# Redesigning a nanobody against a Neptunomonas japonica thioredoxin family protein

The target is a thioredoxin family protein from Neptunomonas japonica: MKSYKALFELGDNFHTYVGRGTPQERQAVAKISALLEVPQTLPQATLDALSEVTERYYLLVAGEMWCPDCQINITALNKMCELQPKIQMAVISKGRAEDEIMESLGLDKILIPVVAILDRSFQVVGRFVEKPVSVSNPEERIQQAYSEGEYLSETLCEVLEQIK

The starting nanobody, numbered sequentially rather than by an antibody scheme, is: QVQLQESGGGLVQAGGSLRLSCAASGSVDIIQRITWYRQAPGKQREWVATMFRRSMTMYASSVEGRFTLSRDNAKNTVYLQMNSLKPEDTAVYYCNLQLRIYDYWGQGTQVTVSS

Modelled complex:
Amino acid sequence: MKSYKALFELGDNFHTYVGRGTPQERQAVAKISALLEVPQTLPQATLDALSEVTERYYLLVAGEMWCPDCQINITALNKMCELQPKIQMAVISKGRAEDEIMESLGLDKILIPVVAILDRSFQVVGRFVEKPVSVSNPEERIQQAYSEGEYLSETLCEVLEQIK
Amino acid sequence: QVQLQESGGGLVQAGGSLRLSCAASGSVDIIQRITWYRQAPGKQREWVATMFRRSMTMYASSVEGRFTLSRDNAKNTVYLQMNSLKPEDTAVYYCNLQLRIYDYWGQGTQVTVSS
């Protein structure tokens, strides 16, 4: 099995990851990217917390362009990395995550997106699984709002809460 | 490894209050997040509240303003203060604790709110 560092080095950057998608999948990502450029989408408190990150972190992300949760959450995490270059991201396939990191992340299955949050020594300090906890209840109003990008800052907050 | 013990459940009249505790023992490392869920008879488990490592809290809309999370790091214990209880809050309440990347579950504590 490959180390987290080796997997990160083999992973796609966001541009390459998006490029693997169909035109429709790329358009779905572009819609979320556009929302992240709206000034109010990320609250100032989130931006302030992000600016306070001083150490190197890596996000090893398992994702697929066909997955709506990946279209939403990996795009949000890419914006996080753009705003804070100390945080870098690489994307591997769902199948590679099942083969290489599922057990070491304490998971009995891979529900994408899955993020291993790694410190500068590539030691696991946290994880993010699928979607923010605040959208886990099946209430239709919440699920509709999530699908429309109304919980993008929660994704960033959940990762930020697990790093120093 | 880590063991979780919920406590504080019981029978209470509508409008009353209870405080649930979730105490962690064993090889407790850095707590990344603590989540309370509840499950009423015949229903699916639902998320109630989460406290993250840096004490950010989130609440389900059904309990926001009535329930409050707090923690005592010296005791490795998290509390769920439940005020203005309603009969629909009746359920078994479970705590889930994430230590780095592993989830631990308690056995549950029954909360019953009578009208």

All structures and outcomes here are computed predictions, with no binding measurements behind them.

## Round 1: R54->D and Q98->Y

The starting design is the first baseline. Its CDR2 residue R54 rests against target E161 and K164 and makes a backbone hydrogen bond to E161, while Q98 in CDR3 hydrogen-bonds to target Q162.

Changing them to aspartate and tyrosine is computed to be strongly unfavorable, and no reliable pose emerges. Aspartate may be repelled by E161, or tyrosine may fit poorly beside Q162.

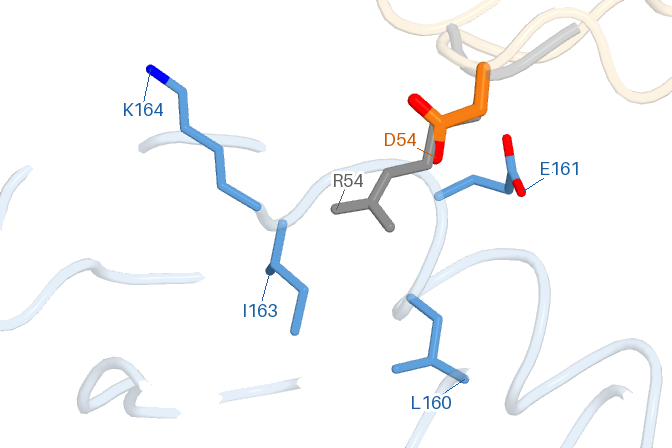
R54->D overlaid on the baseline pose, with the old side chain gray, the new one orange, and target L160, E161, I163 and K164 blue. Each close-up shows one of several predicted models, with close polar atoms joined by dashes; some don't hold up in repeat predictions, and the text doesn't count them.

## Round 2: R33->M and R54->N

Both changes remove a positive charge from the binder. R33 in CDR1 forms a salt bridge with target E158, and R54 lies beside target E161.

The pair comes out far behind in the prediction, without a dependable binding mode. Losing charge opposite an acidic helix is a plausible cause, though neither change is tested alone.

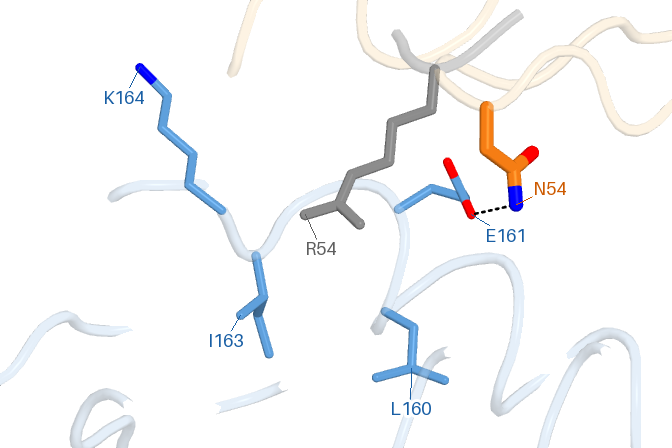
R54->N beside target L160, E161, I163 and K164.

## Round 3: R33->D and R54->K

Here the binder's salt-bridge partner for target E158 becomes acidic, while position 54 stays positive beside target E161.

The calculation strongly disfavors the variant and cannot place it with confidence. Repulsion between D33 and E158 is the simplest inference, although lysine may also be a poor substitute for arginine.

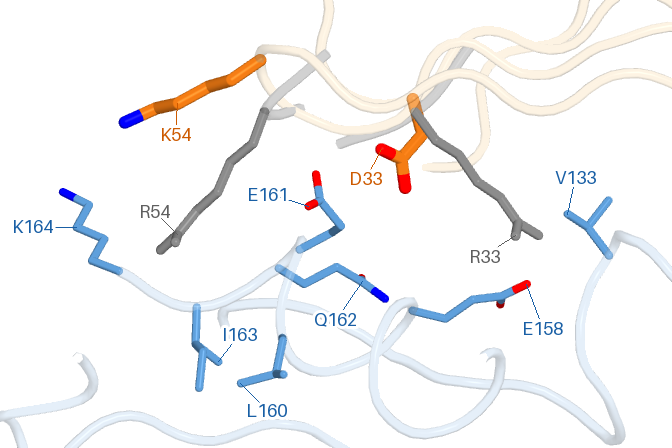
R54->K and R33->D overlaid on the baseline pose, near target V133, E158, E161 and K164.

## Round 4: Q32->N

Q32 in CDR1 hydrogen-bonds to the backbone of target V125 and leans on target Q162. Asparagine offers the same amide on a side chain one carbon shorter.

This change is computed to be favorable and enters the baseline. N32 keeps those contacts and adds a hydrogen bond to Q162. Its shorter reach probably positions the amide to link the target's strand and helix.

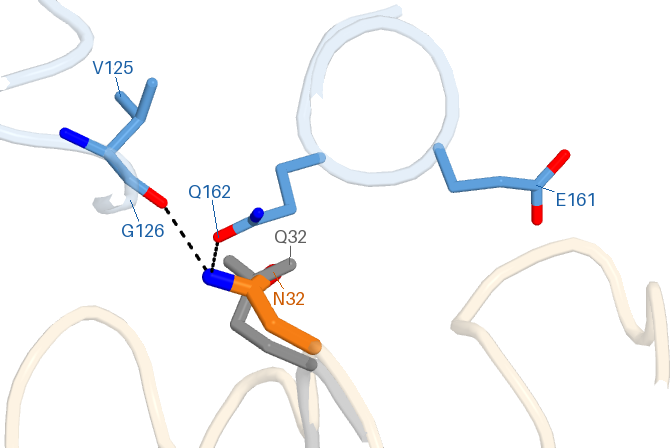
Q32->N among target V125, G126, E161 and Q162.

## Round 5: R54->W, Q98->Y and I101->Y

In the new baseline, binder R54 hydrogen-bonds to the backbones of target L160 and I163, and Q98 still bonds to target Q162. I101 in CDR3 nestles against target L105, V124 and R127, with a backbone hydrogen bond to R127.

Making all three aromatic is heavily disfavored by the calculation. No trustworthy pose results, so crowding by the rings is only a conjecture.

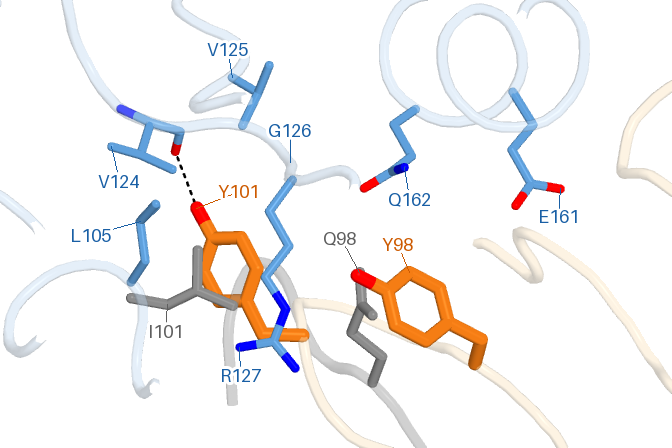
I101->Y and Q98->Y near target L105, V124, R127 and Q162.

## Round 6: F52->H, R53->K and S55->K

These changes all fall in CDR2. F52 lies across target E158 and E161, R53 hydrogen-bonds to the backbones of target E161 and I163, and S55 only grazes E161.

The variant comes out behind in the prediction. H52 preserves the ring's contacts, but K53 merely brushes the target and K55 finds no lasting partner. Binder R54 also loses its bond to I163 and sits near the positive charge of target K164. Poorer hydrogen bonding at the helix end may account for the setback.

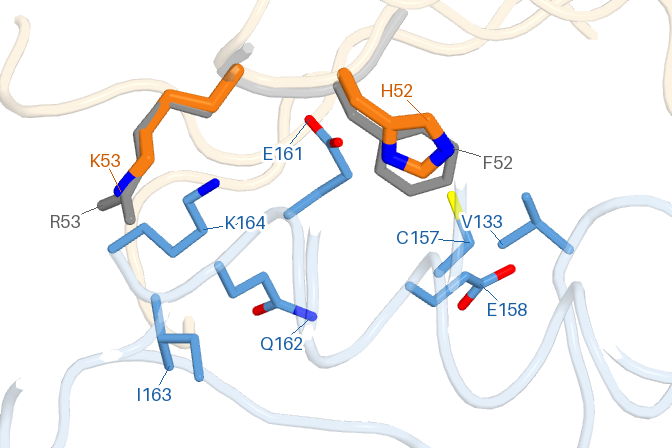
R53->K and F52->H near target E158, E161, Q162 and I163.

## Round 7: F52->Y

This change adds a hydroxyl to the binder ring that covers target E158 and E161.

It is computed to be unfavorable, so F52 stays. Y52 retains the packing and gains a hydrogen bond to E158, but binder N32 loses its bond to target Q162. A local gain apparently can cost a more useful interaction elsewhere.

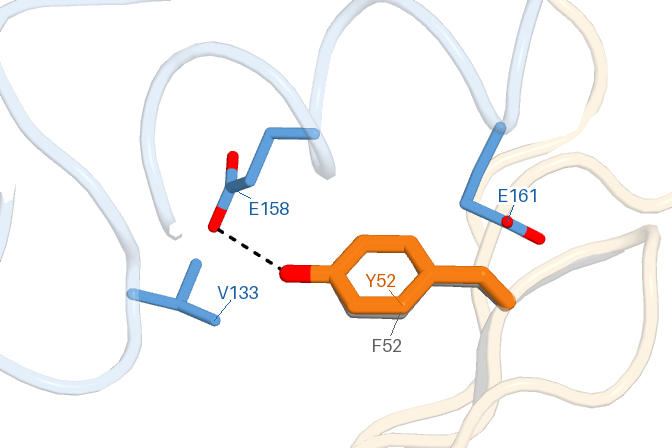
F52->Y beside target V133, E158 and E161.

## Round 8: R54->S, I101->V and D103->E

Binder R54 reaches the backbones of target L160 and I163, and binder I101 contacts target L105, V124 and R127. D103 in CDR3 forms a salt bridge with R127.

Together the changes come out ahead in the prediction, and all are carried forward. S54 hydrogen-bonds to target E161 through both backbone and side chain. V101 fits against target L105, G126 and R127, keeping its backbone bond, and binder E103 maintains the salt bridge. Binder R33 and E46 also gain contact with target V133 and N137, respectively. Smaller side chains at 54 and 101 may help the loops settle, but no single change can be credited.

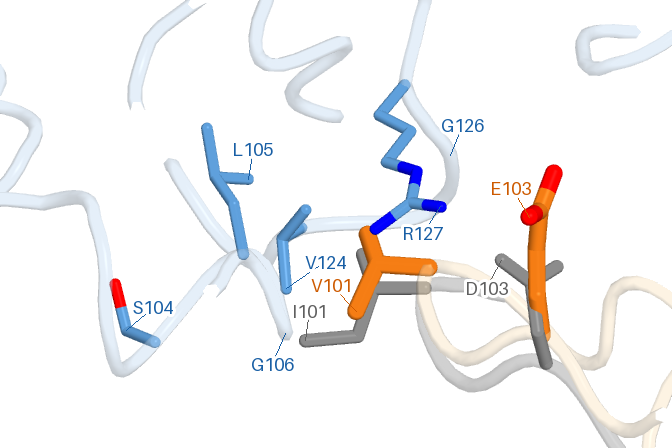
I101->V and D103->E near target L105, V124, G126 and R127.

## Round 9: R33->M and Y102->R

Binder R33 now touches target V133 while pairing with E158. Y102 in CDR3 rests on target G106.

The calculation disfavors these replacements by a wide margin. The nanobody adopts a different pose, with M33 against target A45, T46 and C157, and R102 lacking any stable contact. As in rounds 2 and 3, this suggests that the R33 salt bridge helps orient the binder.

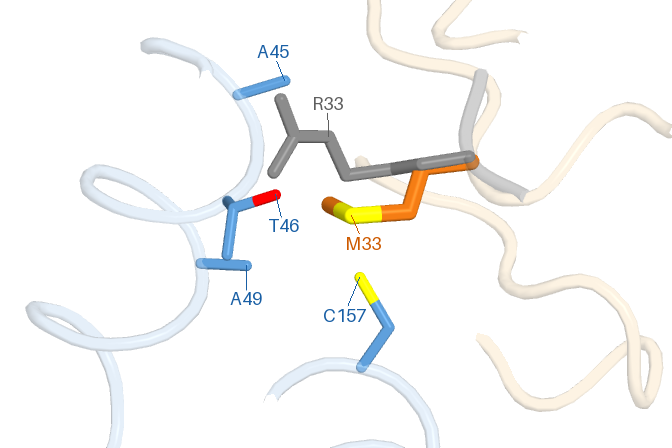
R33->M with the old binder overlaid on the new pose, beside target A45, T46, A49 and C157.

## Round 10: S54->N and R100->N

Binder S54 hydrogen-bonds to target E161, whereas R100 in CDR3 only skims target V124 through R127 and Q162.

With asparagine at both sites, the design falls far behind in the prediction and has no well-defined pose. The serine's bonding may be hard to reproduce, or R100 may matter more than its light contacts imply.

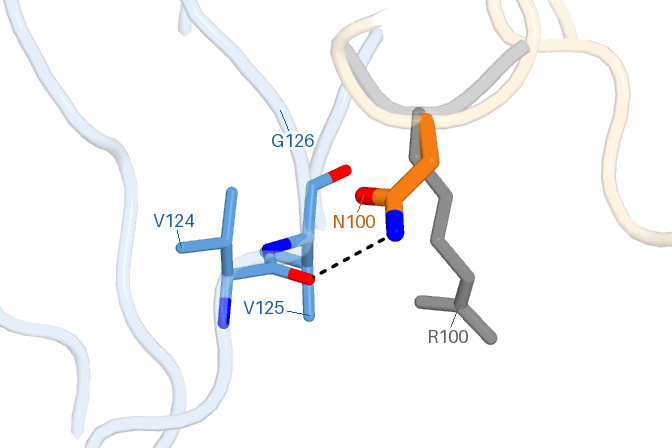
R100->N beside target V124, V125 and G126.

## Round 11: S54->K, M56->T and V101->W

In CDR2, S54 bonds to target E161 and M56 lies against target C157 and E161. Binder V101 occupies the patch formed by target L105, G126 and R127.

This combination is computed to be highly unfavorable, leaving the binder's placement uncertain. Tryptophan may be too bulky for the valine's site, though the CDR2 changes could also be responsible.

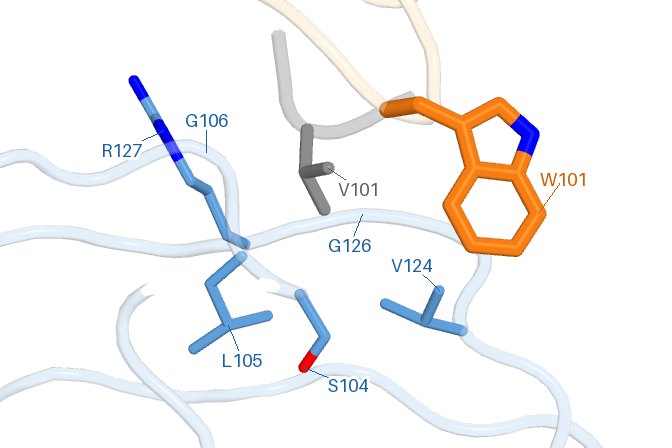
V101->W overlaid on the baseline pose, near target L105, V124, G126 and R127.

## Round 12: R53->N and V101->Q

Binder R53 now hydrogen-bonds to the backbone of target Q162, and V101 provides a nonpolar contact with target L105.

The changes are strongly disfavored by the calculation, which yields no convincing complex. Asparagine may be too short to reach that backbone, and glutamine would bring a polar amide against leucine.

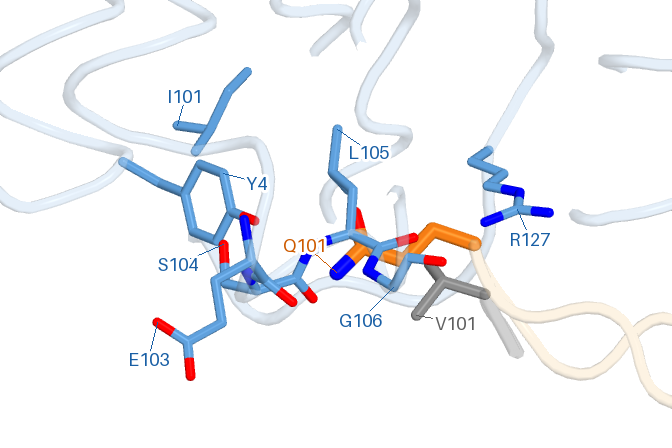
V101->Q overlaid on the baseline pose, near target S104, L105, G106 and R127.

## Round 13: N32->R and S54->R

Binder N32 links target V125 and Q162, while S54 engages target E161. The second change restores the starting residue.

In the prediction, the pair comes out far behind. R32 holds V125 but loses Q162, and R54 has no persistent contact. Binder R53 loses its bond to Q162, and V101 its packing against target G126 and R127. Since earlier baselines accommodate R54, excess bulk at 32 is the likelier cause.

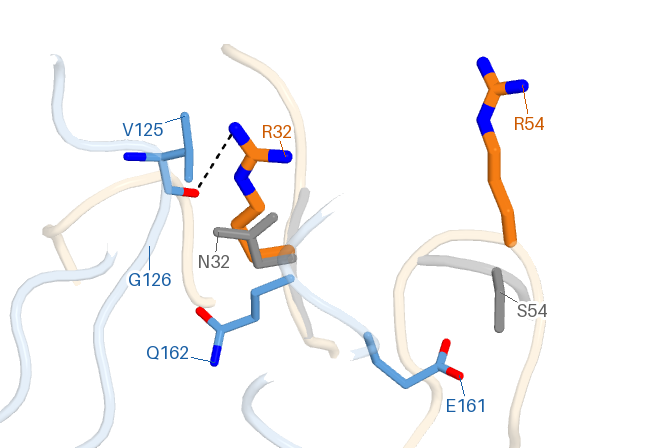
N32->R and S54->R with target V125, G126, E161 and Q162.

## Round 14: S55->G and M58->I

Both CDR2 residues are peripheral in this baseline. S55 has no consistent target partner, and M58 just reaches target S134.

The calculation favors the pair, which joins the baseline. G55 remains unengaged and I58 lightly brushes target V133 and S134, while binder R33, Q44 and E46 lose packing against target V133, P138 and N137, respectively. These contacts do not explain the gain, though glycine might ease the loop's turn.

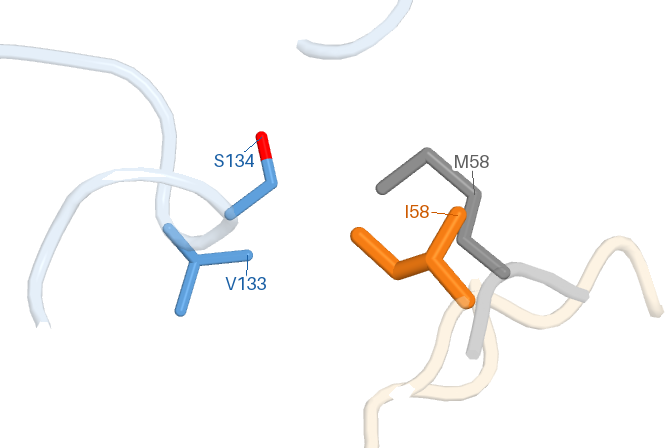
M58->I beside target V133 and S134.

## Round 15: F52->K, R100->V and E103->D

Binder F52 covers target E158 and E161, R100 skims the target strand around V125, and binder E103 both packs and forms a salt bridge with target R127.

The result is computed to be markedly unfavorable. K52 gains salt bridges to both glutamates, V100 packs against target V124 and V125, and D103 keeps its bridge. However, binder Q98 loses its bond to target Q162, and V101 its packing against target G126 and R127. The new charge pairs apparently cannot offset these losses and the missing ring.

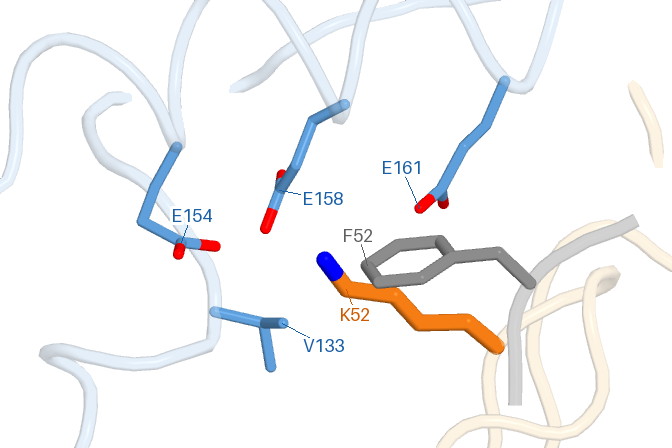
F52->K near target V133, E154, E158 and E161.

## Round 16: I58->L, R100->G and V101->I

Binder I58 and R100 make only glancing contacts, near target S134 and V125 respectively. V101 sits against target L105, G126 and R127.

This variant comes out far behind in the prediction. The pose shifts, L58 grazes target E154, G100 makes little contact, binder I101 lacks the packing against R127, and N32 loses its hydrogen bonds to target V125 and Q162. Because earlier baselines tolerate isoleucine at 101, a CDR3 loosened by glycine is a reasonable but unproven explanation.

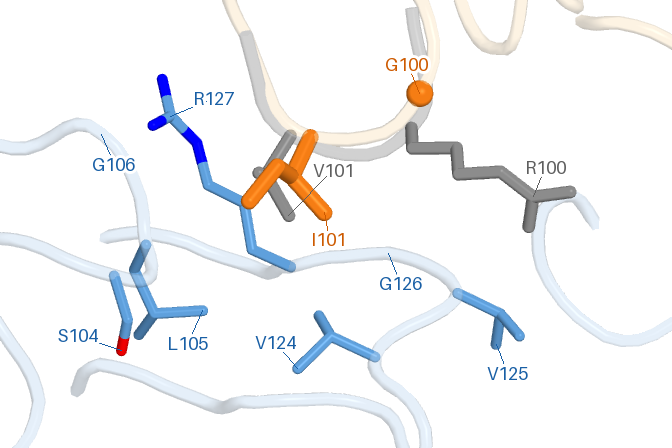
V101->I and R100->G near target L105, V124, V125, G126 and R127.

## The resulting design: Q32->N, R54->S, S55->G, M58->I, I101->V and D103->E

The best design is the baseline from round 14, which also carries the changes from rounds 4 and 8. It comes out far ahead of the start in the prediction, with a confidently modelled interface.

Its sequence is: QVQLQESGGGLVQAGGSLRLSCAASGSVDIINRITWYRQAPGKQREWVATMFRSGMTIYASSVEGRFTLSRDNAKNTVYLQMNSLKPEDTAVYYCNLQLRVYEYWGQGTQVTVSS

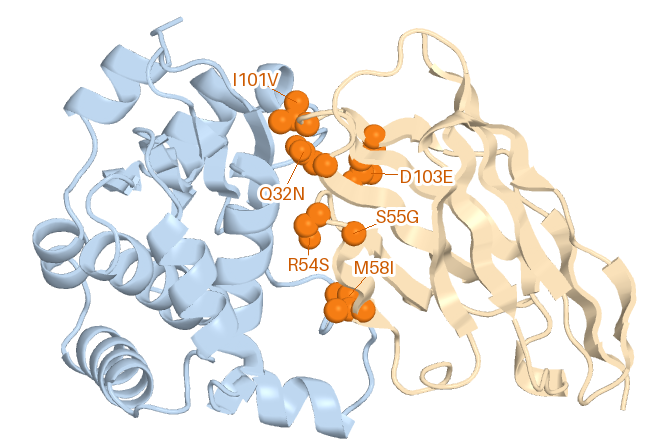
The final complex, with the target pale blue, the binder pale orange, and side chains that differ from the start as orange spheres.

## What the predictions favor against this target

Along the target helix bearing E158, E161 and Q162, the predictions favor a binder with arginine at 33 for the salt bridge, phenylalanine at 52 for packing, and a small hydrogen-bonding serine at 54. Binder amides N32 and Q98 engage Q162, with N32 also reaching the backbone of target V125. Asparagine at 32 is the only gain isolated by a single change.

Around target L105, G106 and R127, they favor a compact branched hydrophobe at binder position 101, tyrosine at 102 and an acid at 103. Framework W47, never varied, contacts the target loop at V133, S134 and N137.

They disfavor tyrosine at binder position 52. On the less direct evidence of combined changes, they also argue against replacing R33, F52, R53, Q98 or R100, putting arginine at 32, or making 101 aromatic or polar. A new hydrogen bond or salt bridge is not expected to help binding if the established contacts with target Q162 are lost in exchange.